# Designing a minibinder against a Campylobacter NYN domain protein

Our target was an NYN domain-containing protein from Campylobacter, possibly just one domain of the full protein. The site was a helical surface with neighbouring loops, mixing hydrophobic and charged side chains.

The target sequence: MKIALYFDCQNVSHVFLRDVISYCQNEHYEIIIKKAYKDFTKHCGWDEVLQASDIEFVHVFNCKSNCADLSLCLDALEDIMVSTQIDAIGIISSDCDFMPLTIKLKKLGKIVLGFGEQKTKQSAKDAYSNFILLHRQIDKICDLSDIVQAVKESSGSNSYVCNAKVVNFLQNKGNKVKPTDYGFTSWKNLYESNAQIFKIKSDFKSDLAVALV

We began from this 69-residue minibinder: MRRIRRLKDNRYLIEMPGNRYVVFLRHPRTDRGFIIPAKYRDGRWPILDIFEATDDPDEAWRIAEAIAR

Backbone model:
């Protein structure tokens, strides 16, 4: 099956590019079109990634985050009109603004894959032929398993433990010891972003303390 | 007063009252195409719907007026 991919770069992070490409390859799609849509007057993480790839750049004007892109819609419709080889369309965006495009493409007999993050509205997910959830590395429990073990072993029995002990445990096991190694700006940010797993408090000694929920 | 502007080969912008726009995307080899009504808002072009039509400008205008109501 041949697929055309359209990346809403104003909406989806560049860290997911490899995940999208790998999914298509693992599902045996032949990727014949790749187009990326952003305001190239503004620097972001996409700039470096796009220079290293064979993705067509499409400049969009004055878009804010979550901007629906008329150019993406027009390009997708035009590409299917001029090429009978396109079996599937991939839309990489968490925005619901592409539901009219998705509905029309499906009526034209195309498979429409949506790639989006957890925040994607259910109505948008339901409109696609298939929806592929893009996980940030931090959303996977197995990716945080070293930290969970460190908190568990350092605290003993669900009591709060200072973050310095957690980091020391990680270091002694030869694990990553920086929050940036796990995709976070700080340990506080890591724990707050994973409140289903961790609970935190600050003591008056300015140390961060953590426990498992 | 109709304002029709060619954006690109086979793409025509039709300006409507109230910051609304209709794009006609013409098939390069037939008399068919798509009518894409859009509204410019807050730096965005939300797509309202996508219609199939012929390359008749009056049909594109009628569709755009119906949506503007």
């Amino acid at each position: 099956m041949k697929i055309a991919l359209y990346f809403d770069c104003q909406n989806v992070s560049h860290v997911f590019l490899r995940d999208v490409i790998s999914y298509c390859q693992n599902e045996h799609y032949e990727i014949i079109i790749k187009k990326a849509y952003k305001d190239f007057t503004k620097h972001c993480g996409w700039d470096e990634v796009l220079q290293a790839s064979d993705i067509e750049f499409v400049h969009v004007f004055n878009c804010k985050s979550n901007c629906a892109d008329l150019s993406l819609c027009l390009d997708a419709l035009e590409d299917i009109m001029v090429s009978t080889q396109i079996d599937a369309i991939g839309i990489i965006s968490s925005d619901c603004d592409f539901m009219p495009l998705t509905i029309k493409l499906k009526k034209l007999g195309k498979i429409v894959l949506g790639f989006g993050e957890q925040k994607t509205k259910q109505s948008a997910k339901d409109a696609y032929s298939n929806f592929i959830l893009l996980h940030r590395q931090i959303d996977k429990i197995c990716d945080l398993s070293d930290i969970v073990q460190a908190v568990k072993e350092s605290s003993g029995s669900n009591s709060y433990v200072c973050n310095a002990k957690v980091v020391n445990f990680l270091q002694n096991k030869g694990n990553k010891v920086k929050p940036t190694d796990y995709g976070f700006t700080s340990w506080k940010n890591l724990y707050e972003s994973n409140a289903q797993i961790f609970k935190i408090k600050s003591d008056f000694k300015s140390d961060l303390a953590v426990a498992l929920v | 007063m109709r304002r029709i502007r060619r954006l690109k080969d086979n793409r025509y912008l039709i300006e409507m009252p109230g910051n609304r726009y209709v794009v006609f995307l013409r098939h390069p080899r037939t008399d068919r195409g798509f009518i894409i009504p859009a509204k410019y808002r807050d730096g965005r072009w939300p797509i309202l719907d996508i219609f199939e039509a012929t390359d008749d400008p009056d049909e594109a205008w009628r569709i755009a007026e119906a949506i503007a109501r």

Every structure and outcome here is a model's prediction, plausible but never verified by measurement. Each mutant was built on the best design so far, the running best, and compared with it.

## Arg26Pro + Phe34Leu

In the starting binder, Arg26 grazed target Met81, while Phe34 lay against target Leu77, Met81 and Leu108. With these mutations, the running best was predicted to remain by far the better binder.

The mutant could not be placed reliably on the target. Proline may have disrupted its strand, or leucine may have underfilled the hydrophobic patch.

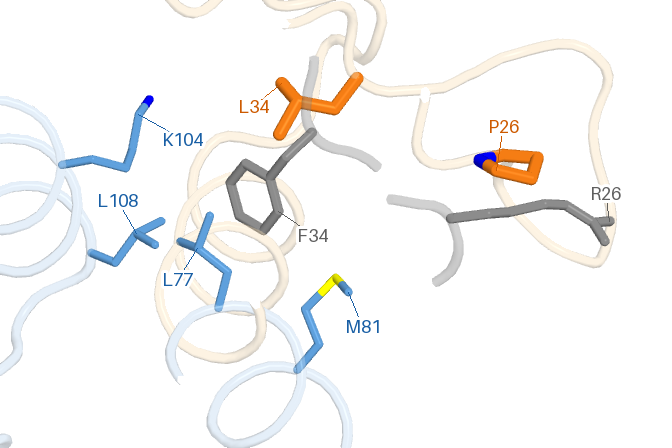
Phe34Leu and Arg26Pro, laid onto the earlier pose by target Leu77, Met81 and Leu108, with old side chains gray, new ones orange and target residues blue. The close-ups each come from a single predicted structure, whose polar contacts are dashed; only those that persist from model to model count as bonds in the text.

## Pro46Glu

The binder's Pro46 sat in a strand, with no lasting target contact. In this model, Pro46Glu appeared to leave the binder better at binding the target, and it became the running best.

Glu46 made no steady contact either. However, binder Trp45 gained packing and a backbone hydrogen bond with target Asp69, and binder Leu7 reached target Ser65, although Ile36 and Ile47 lost some packing. Restoring the backbone NH that proline lacks perhaps let the strand settle against the target.

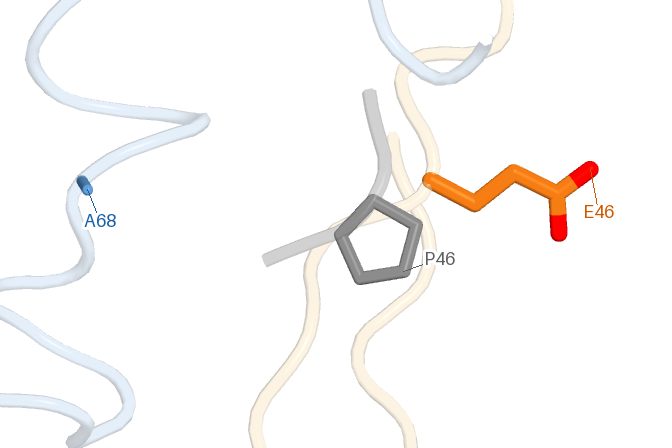
Pro46Glu, with target Ala68.

## Asp49Tyr + Glu52Gln

Binder Asp49 brushed target Pro100, and binder Glu52 formed a salt bridge with target Lys104. The mutant's predicted grip on the target loosened, so it was dropped.

Tyr49 found no steady partner, and Gln52 only skimmed target Lys104 and Leu108. The missing charge pair is a likely cause, though Tyr49 may share the blame.

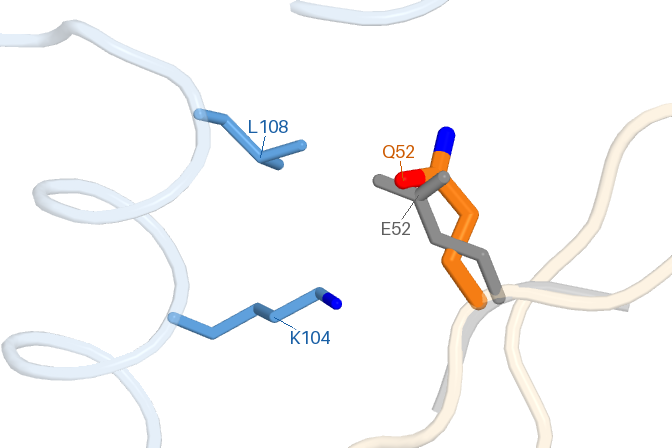
Glu52Gln, with target Lys104 and Leu108.

## His27Ile + Glu52Asp

Binder His27 rested on target Met81 and hydrogen-bonded to its backbone, while Glu52 paired with target Lys104. This mutant's affinity was estimated to be higher than that of the running best, and both mutations were carried forward.

Ile27 traded the hydrogen bond for packing on target Glu78 and Met81, and Asp52 preserved the salt bridge. Elsewhere in the binder, Arg32 reached target Met81 and Arg44 paired with target Asp69, while Leu25 lost some packing. Isoleucine plausibly suited both its strand and the greasy methionine, but neither mutation was tested alone.

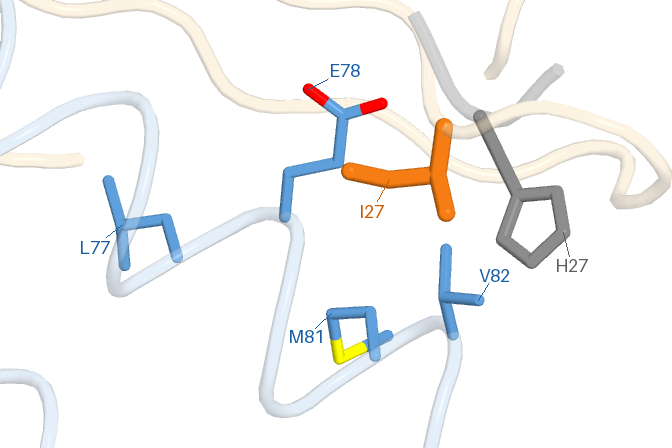
His27Ile, with target Leu77, Glu78, Met81 and Val82.

## Arg5Ile + Trp45His

Binder Arg5 had no stable target contact. Trp45 packed on target Lys64, Cys67 and Leu70, with hydrogen bonds to Lys64 and Asp69. If these mutations went ahead, the running best was expected to be the better binder, so it stayed.

Ile5 also stayed clear of the target. His45 held the loop around target Lys64 but lost Leu70 and Asp69, and binder Tyr21 and Tyr40 lost hydrogen bonds to Lys64. The smaller ring probably could not span loop and helix.

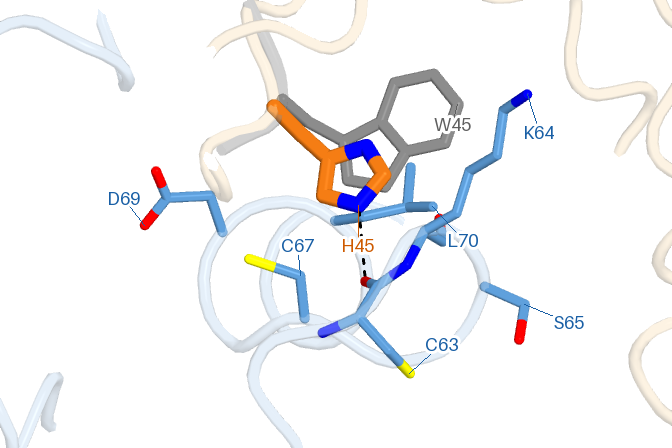
Trp45His, with target Cys63, Lys64, Cys67, Asp69 and Leu70.

## Leu48His + Ile50Thr

Both positions lay in a binder loop, Leu48 just reaching target Pro100 and Ile50 nestling against target Leu77, Leu101 and Lys104. In the model, the pair appeared to leave the binder far worse at binding, and it was discarded.

His48 remained marginal, while Thr50 kept only Lys104. A smaller, more polar side chain probably left the target's leucines uncovered, though His48 may have contributed.

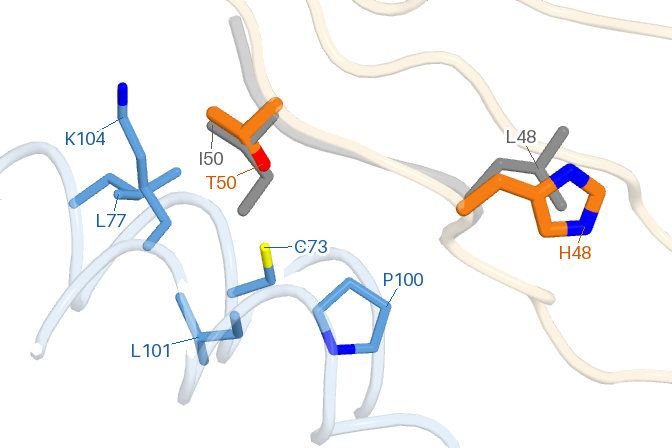
Ile50Thr and Leu48His, with target Leu77, Pro100, Leu101 and Lys104.

## Arg11Asn + Tyr40Asp

On the binder's strands, Arg11 lay across target Leu74 and formed salt bridges with Asp75 and Glu78. Tyr40 packed on target Cys63 and Lys64, hydrogen-bonding to the lysine's backbone. The mutant's modelled grip loosened sharply, and it was set aside.

Asn11 lost steady contact altogether. New salt bridges from Asp40 to target Lys64 and from binder Lys8 to target Asp75 apparently could not replace the arginine and the ring.

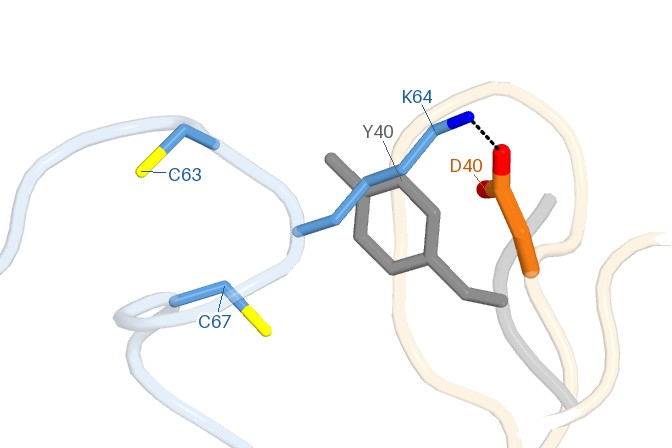
Tyr40Asp, with target Cys63, Lys64 and Cys67.

## Tyr40His + Ile47Glu

Binder Tyr40 held the target loop at Cys63 and Lys64, and binder Ile47 leaned on target Pro100. The mutant's affinity was estimated to be far lower than that of the running best, which stayed in place.

No dependable binding pose emerged. Glutamate would bring a negative charge to a largely hydrophobic spot near target Asp97, a plausible penalty that we cannot separate from the effect of His40.

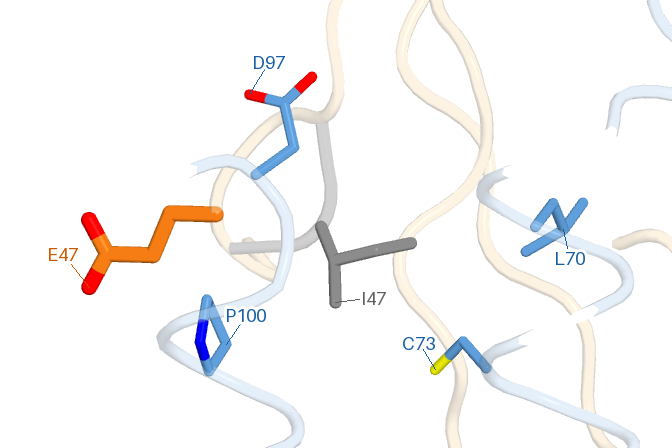
Ile47Glu, laid onto the earlier pose by target Leu70, Cys73, Asp97 and Pro100.

## Leu7Met + Arg29Ser

Binder Leu7 touched target Ser65, and Arg29, in a binder loop, grazed target Val82. With these mutations, the running best was predicted to be roughly matched, and it was retained.

Met7 extended to target Leu70, while Ser29 stayed at the fringe. Both positions seemed to tolerate these changes.

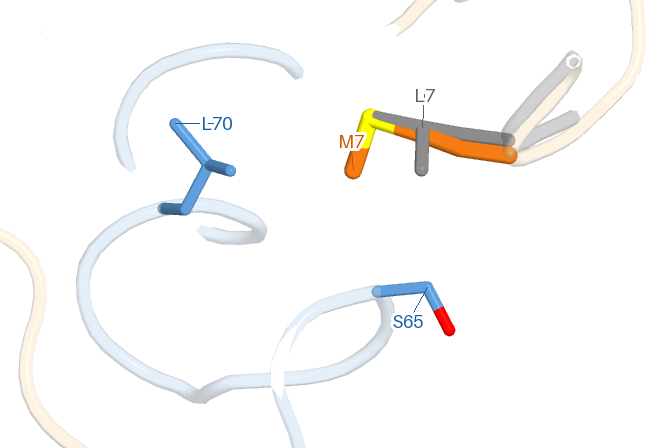
Leu7Met, with target Ser65 and Leu70.

## Arg11Asn

Here the binder's Arg11, which engaged target Leu74, Asp75 and Glu78, changed alone. In this model, Arg11Asn appeared to leave the binder worse at binding, and it was not kept.

Short, neutral Asn11 scarcely reached Leu74 and formed no salt bridges, suggesting that arginine's charge and reach mattered. The larger predicted loss in the earlier double mutant implied that Tyr40Asp had added its own cost.

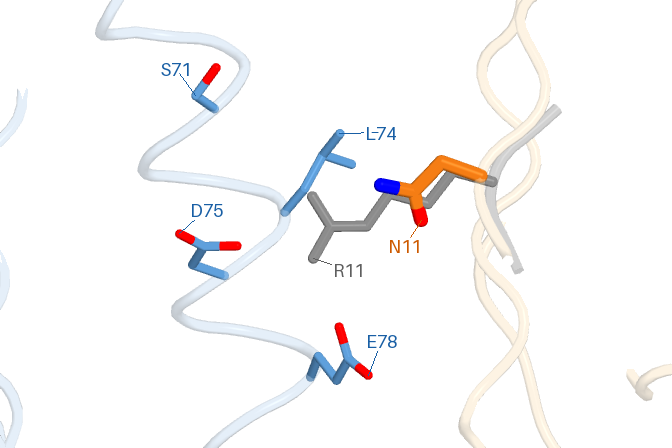
Arg11Asn, with target Ser71, Leu74, Asp75 and Glu78.

## Arg11His + Ile47Tyr

Again the binder started with Arg11 on target Leu74, Asp75 and Glu78, and Ile47 on target Pro100. The computed grip loosened greatly, leaving the running best unchanged.

His11 kept Leu74 but lost the salt bridges. Tyr47 added packing on target Leu70 and Cys73, plus a hydrogen bond to the Leu70 backbone. The lost charge pairs probably hurt, and tucking a hydroxyl into the interface may have cost something too.

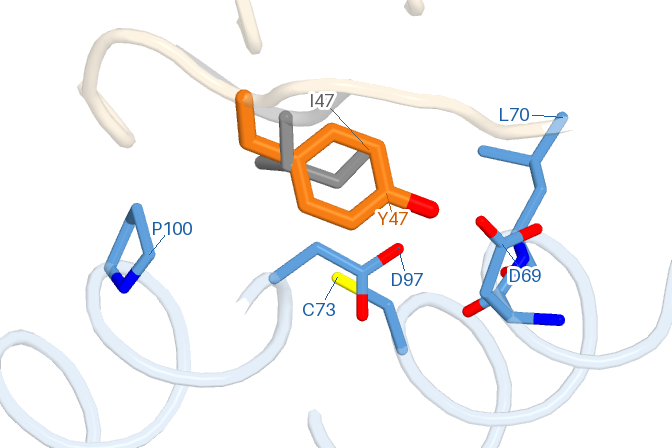
Ile47Tyr, with target Asp69, Leu70, Cys73, Asp97 and Pro100.

## Pro37Ala

Pro37, in a binder strand, had no persistent target contact. The mutant's affinity was estimated to be close to that of the running best, so it was not adopted.

Ala37 also stayed off the target. Binder Ile36 regained target Leu74 and Leu77, while Trp45 lost its hydrogen bond to target Asp69, changes that perhaps cancelled out.

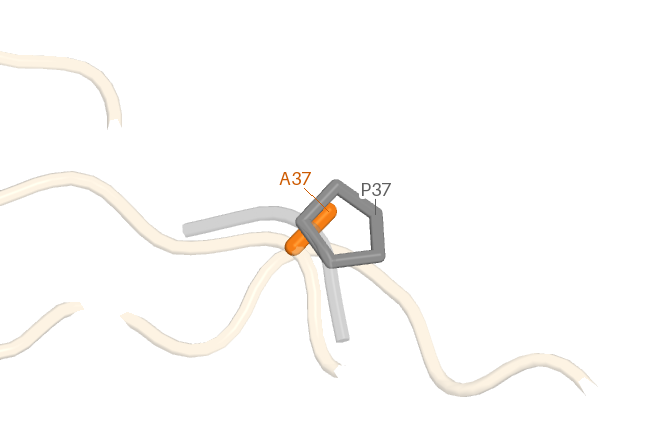
Pro37Ala, with no target residue near enough to draw.

## Ile36Gln + Ile47Lys

Binder Ile36 lightly touched target Leu74 and Leu77, and Ile47 sat on target Pro100. If this pair went ahead, the running best was expected to be much the better binder, so it stood.

The model found no convincing placement. Both mutations put polar groups toward a hydrophobic surface, where shedding water is costly, and either could have been responsible.

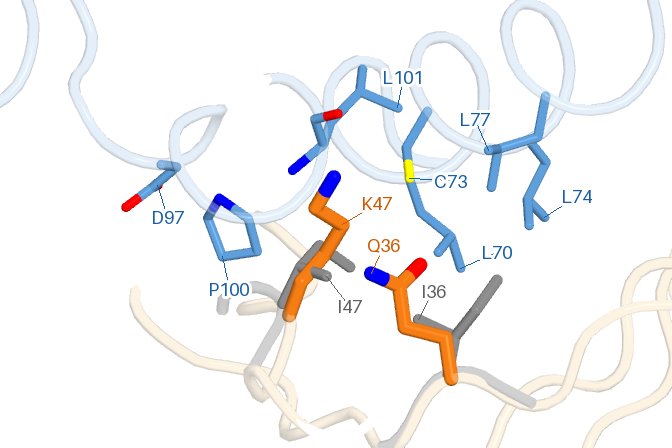
Ile47Lys and Ile36Gln, laid onto the earlier pose by target Leu70, Leu74, Leu77 and Pro100.

## Arg44Lys + Ile47Val

Binder Arg44 formed salt bridges with target Asp69, Asp95 and Asp97, while Ile47 met target Pro100. In the model, these mutations appeared to leave the binder no better or worse at binding, and they were not carried forward.

Lys44 kept Asp95 and Asp97, and Val47 kept Pro100. Preserving the positive charge and the hydrophobic contact was apparently enough.

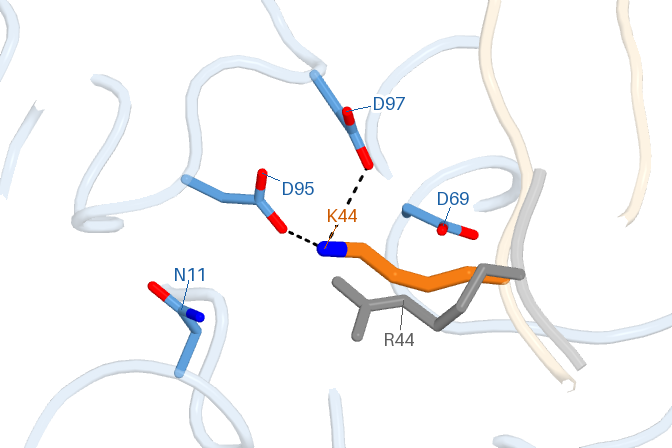
Arg44Lys, with target Asp69, Asp95 and Asp97.

## Ile47Phe

This time binder Ile47, resting on target Pro100, changed alone. The predicted grip neither tightened nor loosened, and isoleucine stayed.

Phe47 spread across target Asp69, Leu70, Cys73 and Pro100. There was evidently room for a nonpolar ring, but the wider contact did not translate into a predicted gain.

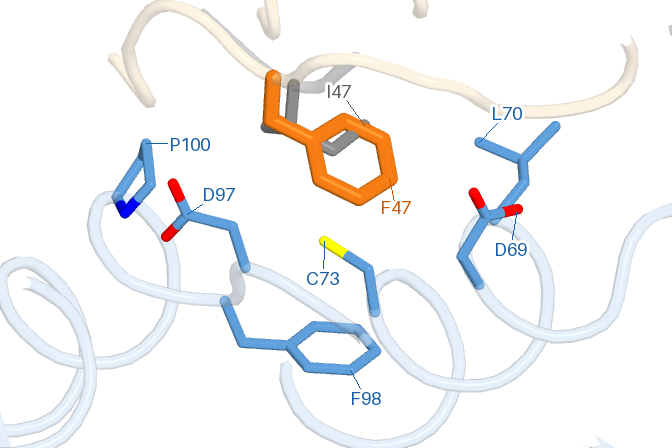
Ile47Phe, with target Asp69, Leu70, Cys73 and Pro100.

## Tyr40Trp + Leu48Met

Binder Tyr40 packed on target Cys63 and Lys64, with a hydrogen bond to the latter's backbone, while Leu48 skimmed target Pro100. The estimated affinity was close to that of the running best, which carried on.

Trp40 gave up the hydrogen bond but added target Cys67, and Met48 remained peripheral. A broader ring may have compensated for the missing hydroxyl.

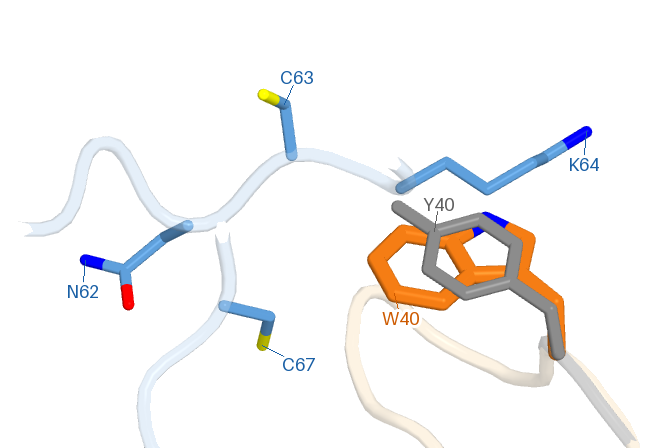
Tyr40Trp, with target Cys63, Lys64 and Cys67.

## Arg5Ile + Trp61Tyr

Neither Arg5, in the binder's first strand, nor Trp61, in its helix, had steady target contact. With these mutations, the running best was predicted to be outperformed, and the mutant took its place.

Neither new residue engaged the target steadily, so contacts do not explain the gain. An effect on the binder's own fold is possible, but neither mutation can be singled out.

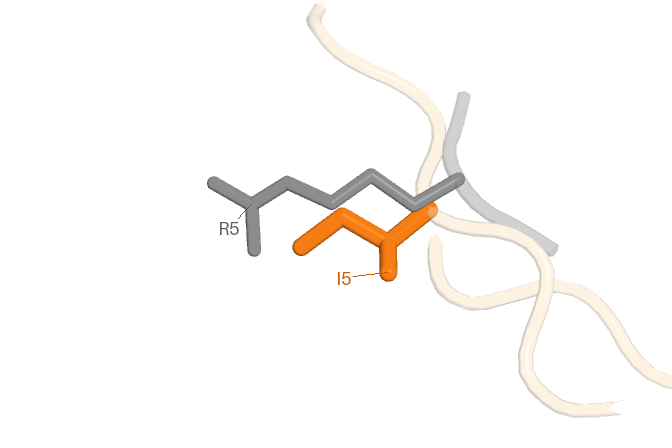
Arg5Ile, with no target residue near enough to draw.

## What this target wants

The overall best design carried Arg5Ile + His27Ile + Pro46Glu + Glu52Asp + Trp61Tyr, and was predicted to bind far better than the start.

Its sequence: MRRIIRLKDNRYLIEMPGNRYVVFLRIPRTDRGFIIPAKYRDGRWEILDIFDATDDPDEAYRIAEAIAR

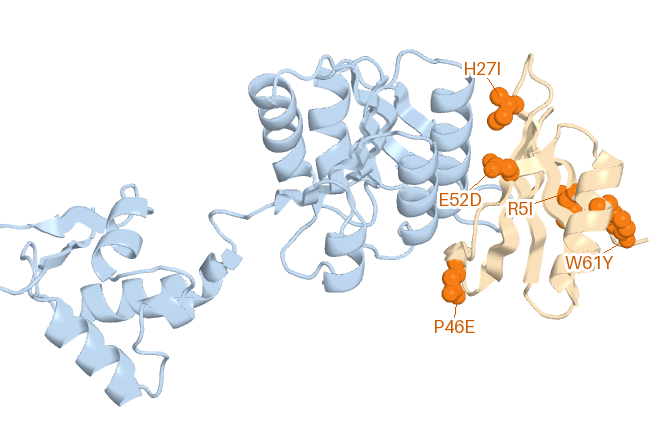
The whole final complex, with the target pale blue, the binder pale orange and side chains that differ from the start as orange spheres.

The predictions favored a hydrophobic centre, with binder Val23, Leu25, Ile27, Phe34 and Ile50 covering target Leu70, Leu74, Leu77, Met81, Leu101 and Leu108. Binder position 47 accepted isoleucine, valine or phenylalanine against target Pro100. Large aromatics at binder positions 40 and 45 suited the target loop around Lys64.

Around that centre, they favored complementary charges on the binder: arginine at 11 for target Asp75 and Glu78, arginine or lysine at 44 for the acidic patch around target Asp95, and an acid at 52 for target Lys104. Glutamate was preferred to proline at binder position 46, even without steady contact.

The changes to avoid, mostly judged from paired mutations, were removing those charges, shrinking the binder's aromatics at 34, 40 or 45, and putting polar side chains at 36, 47 or 50.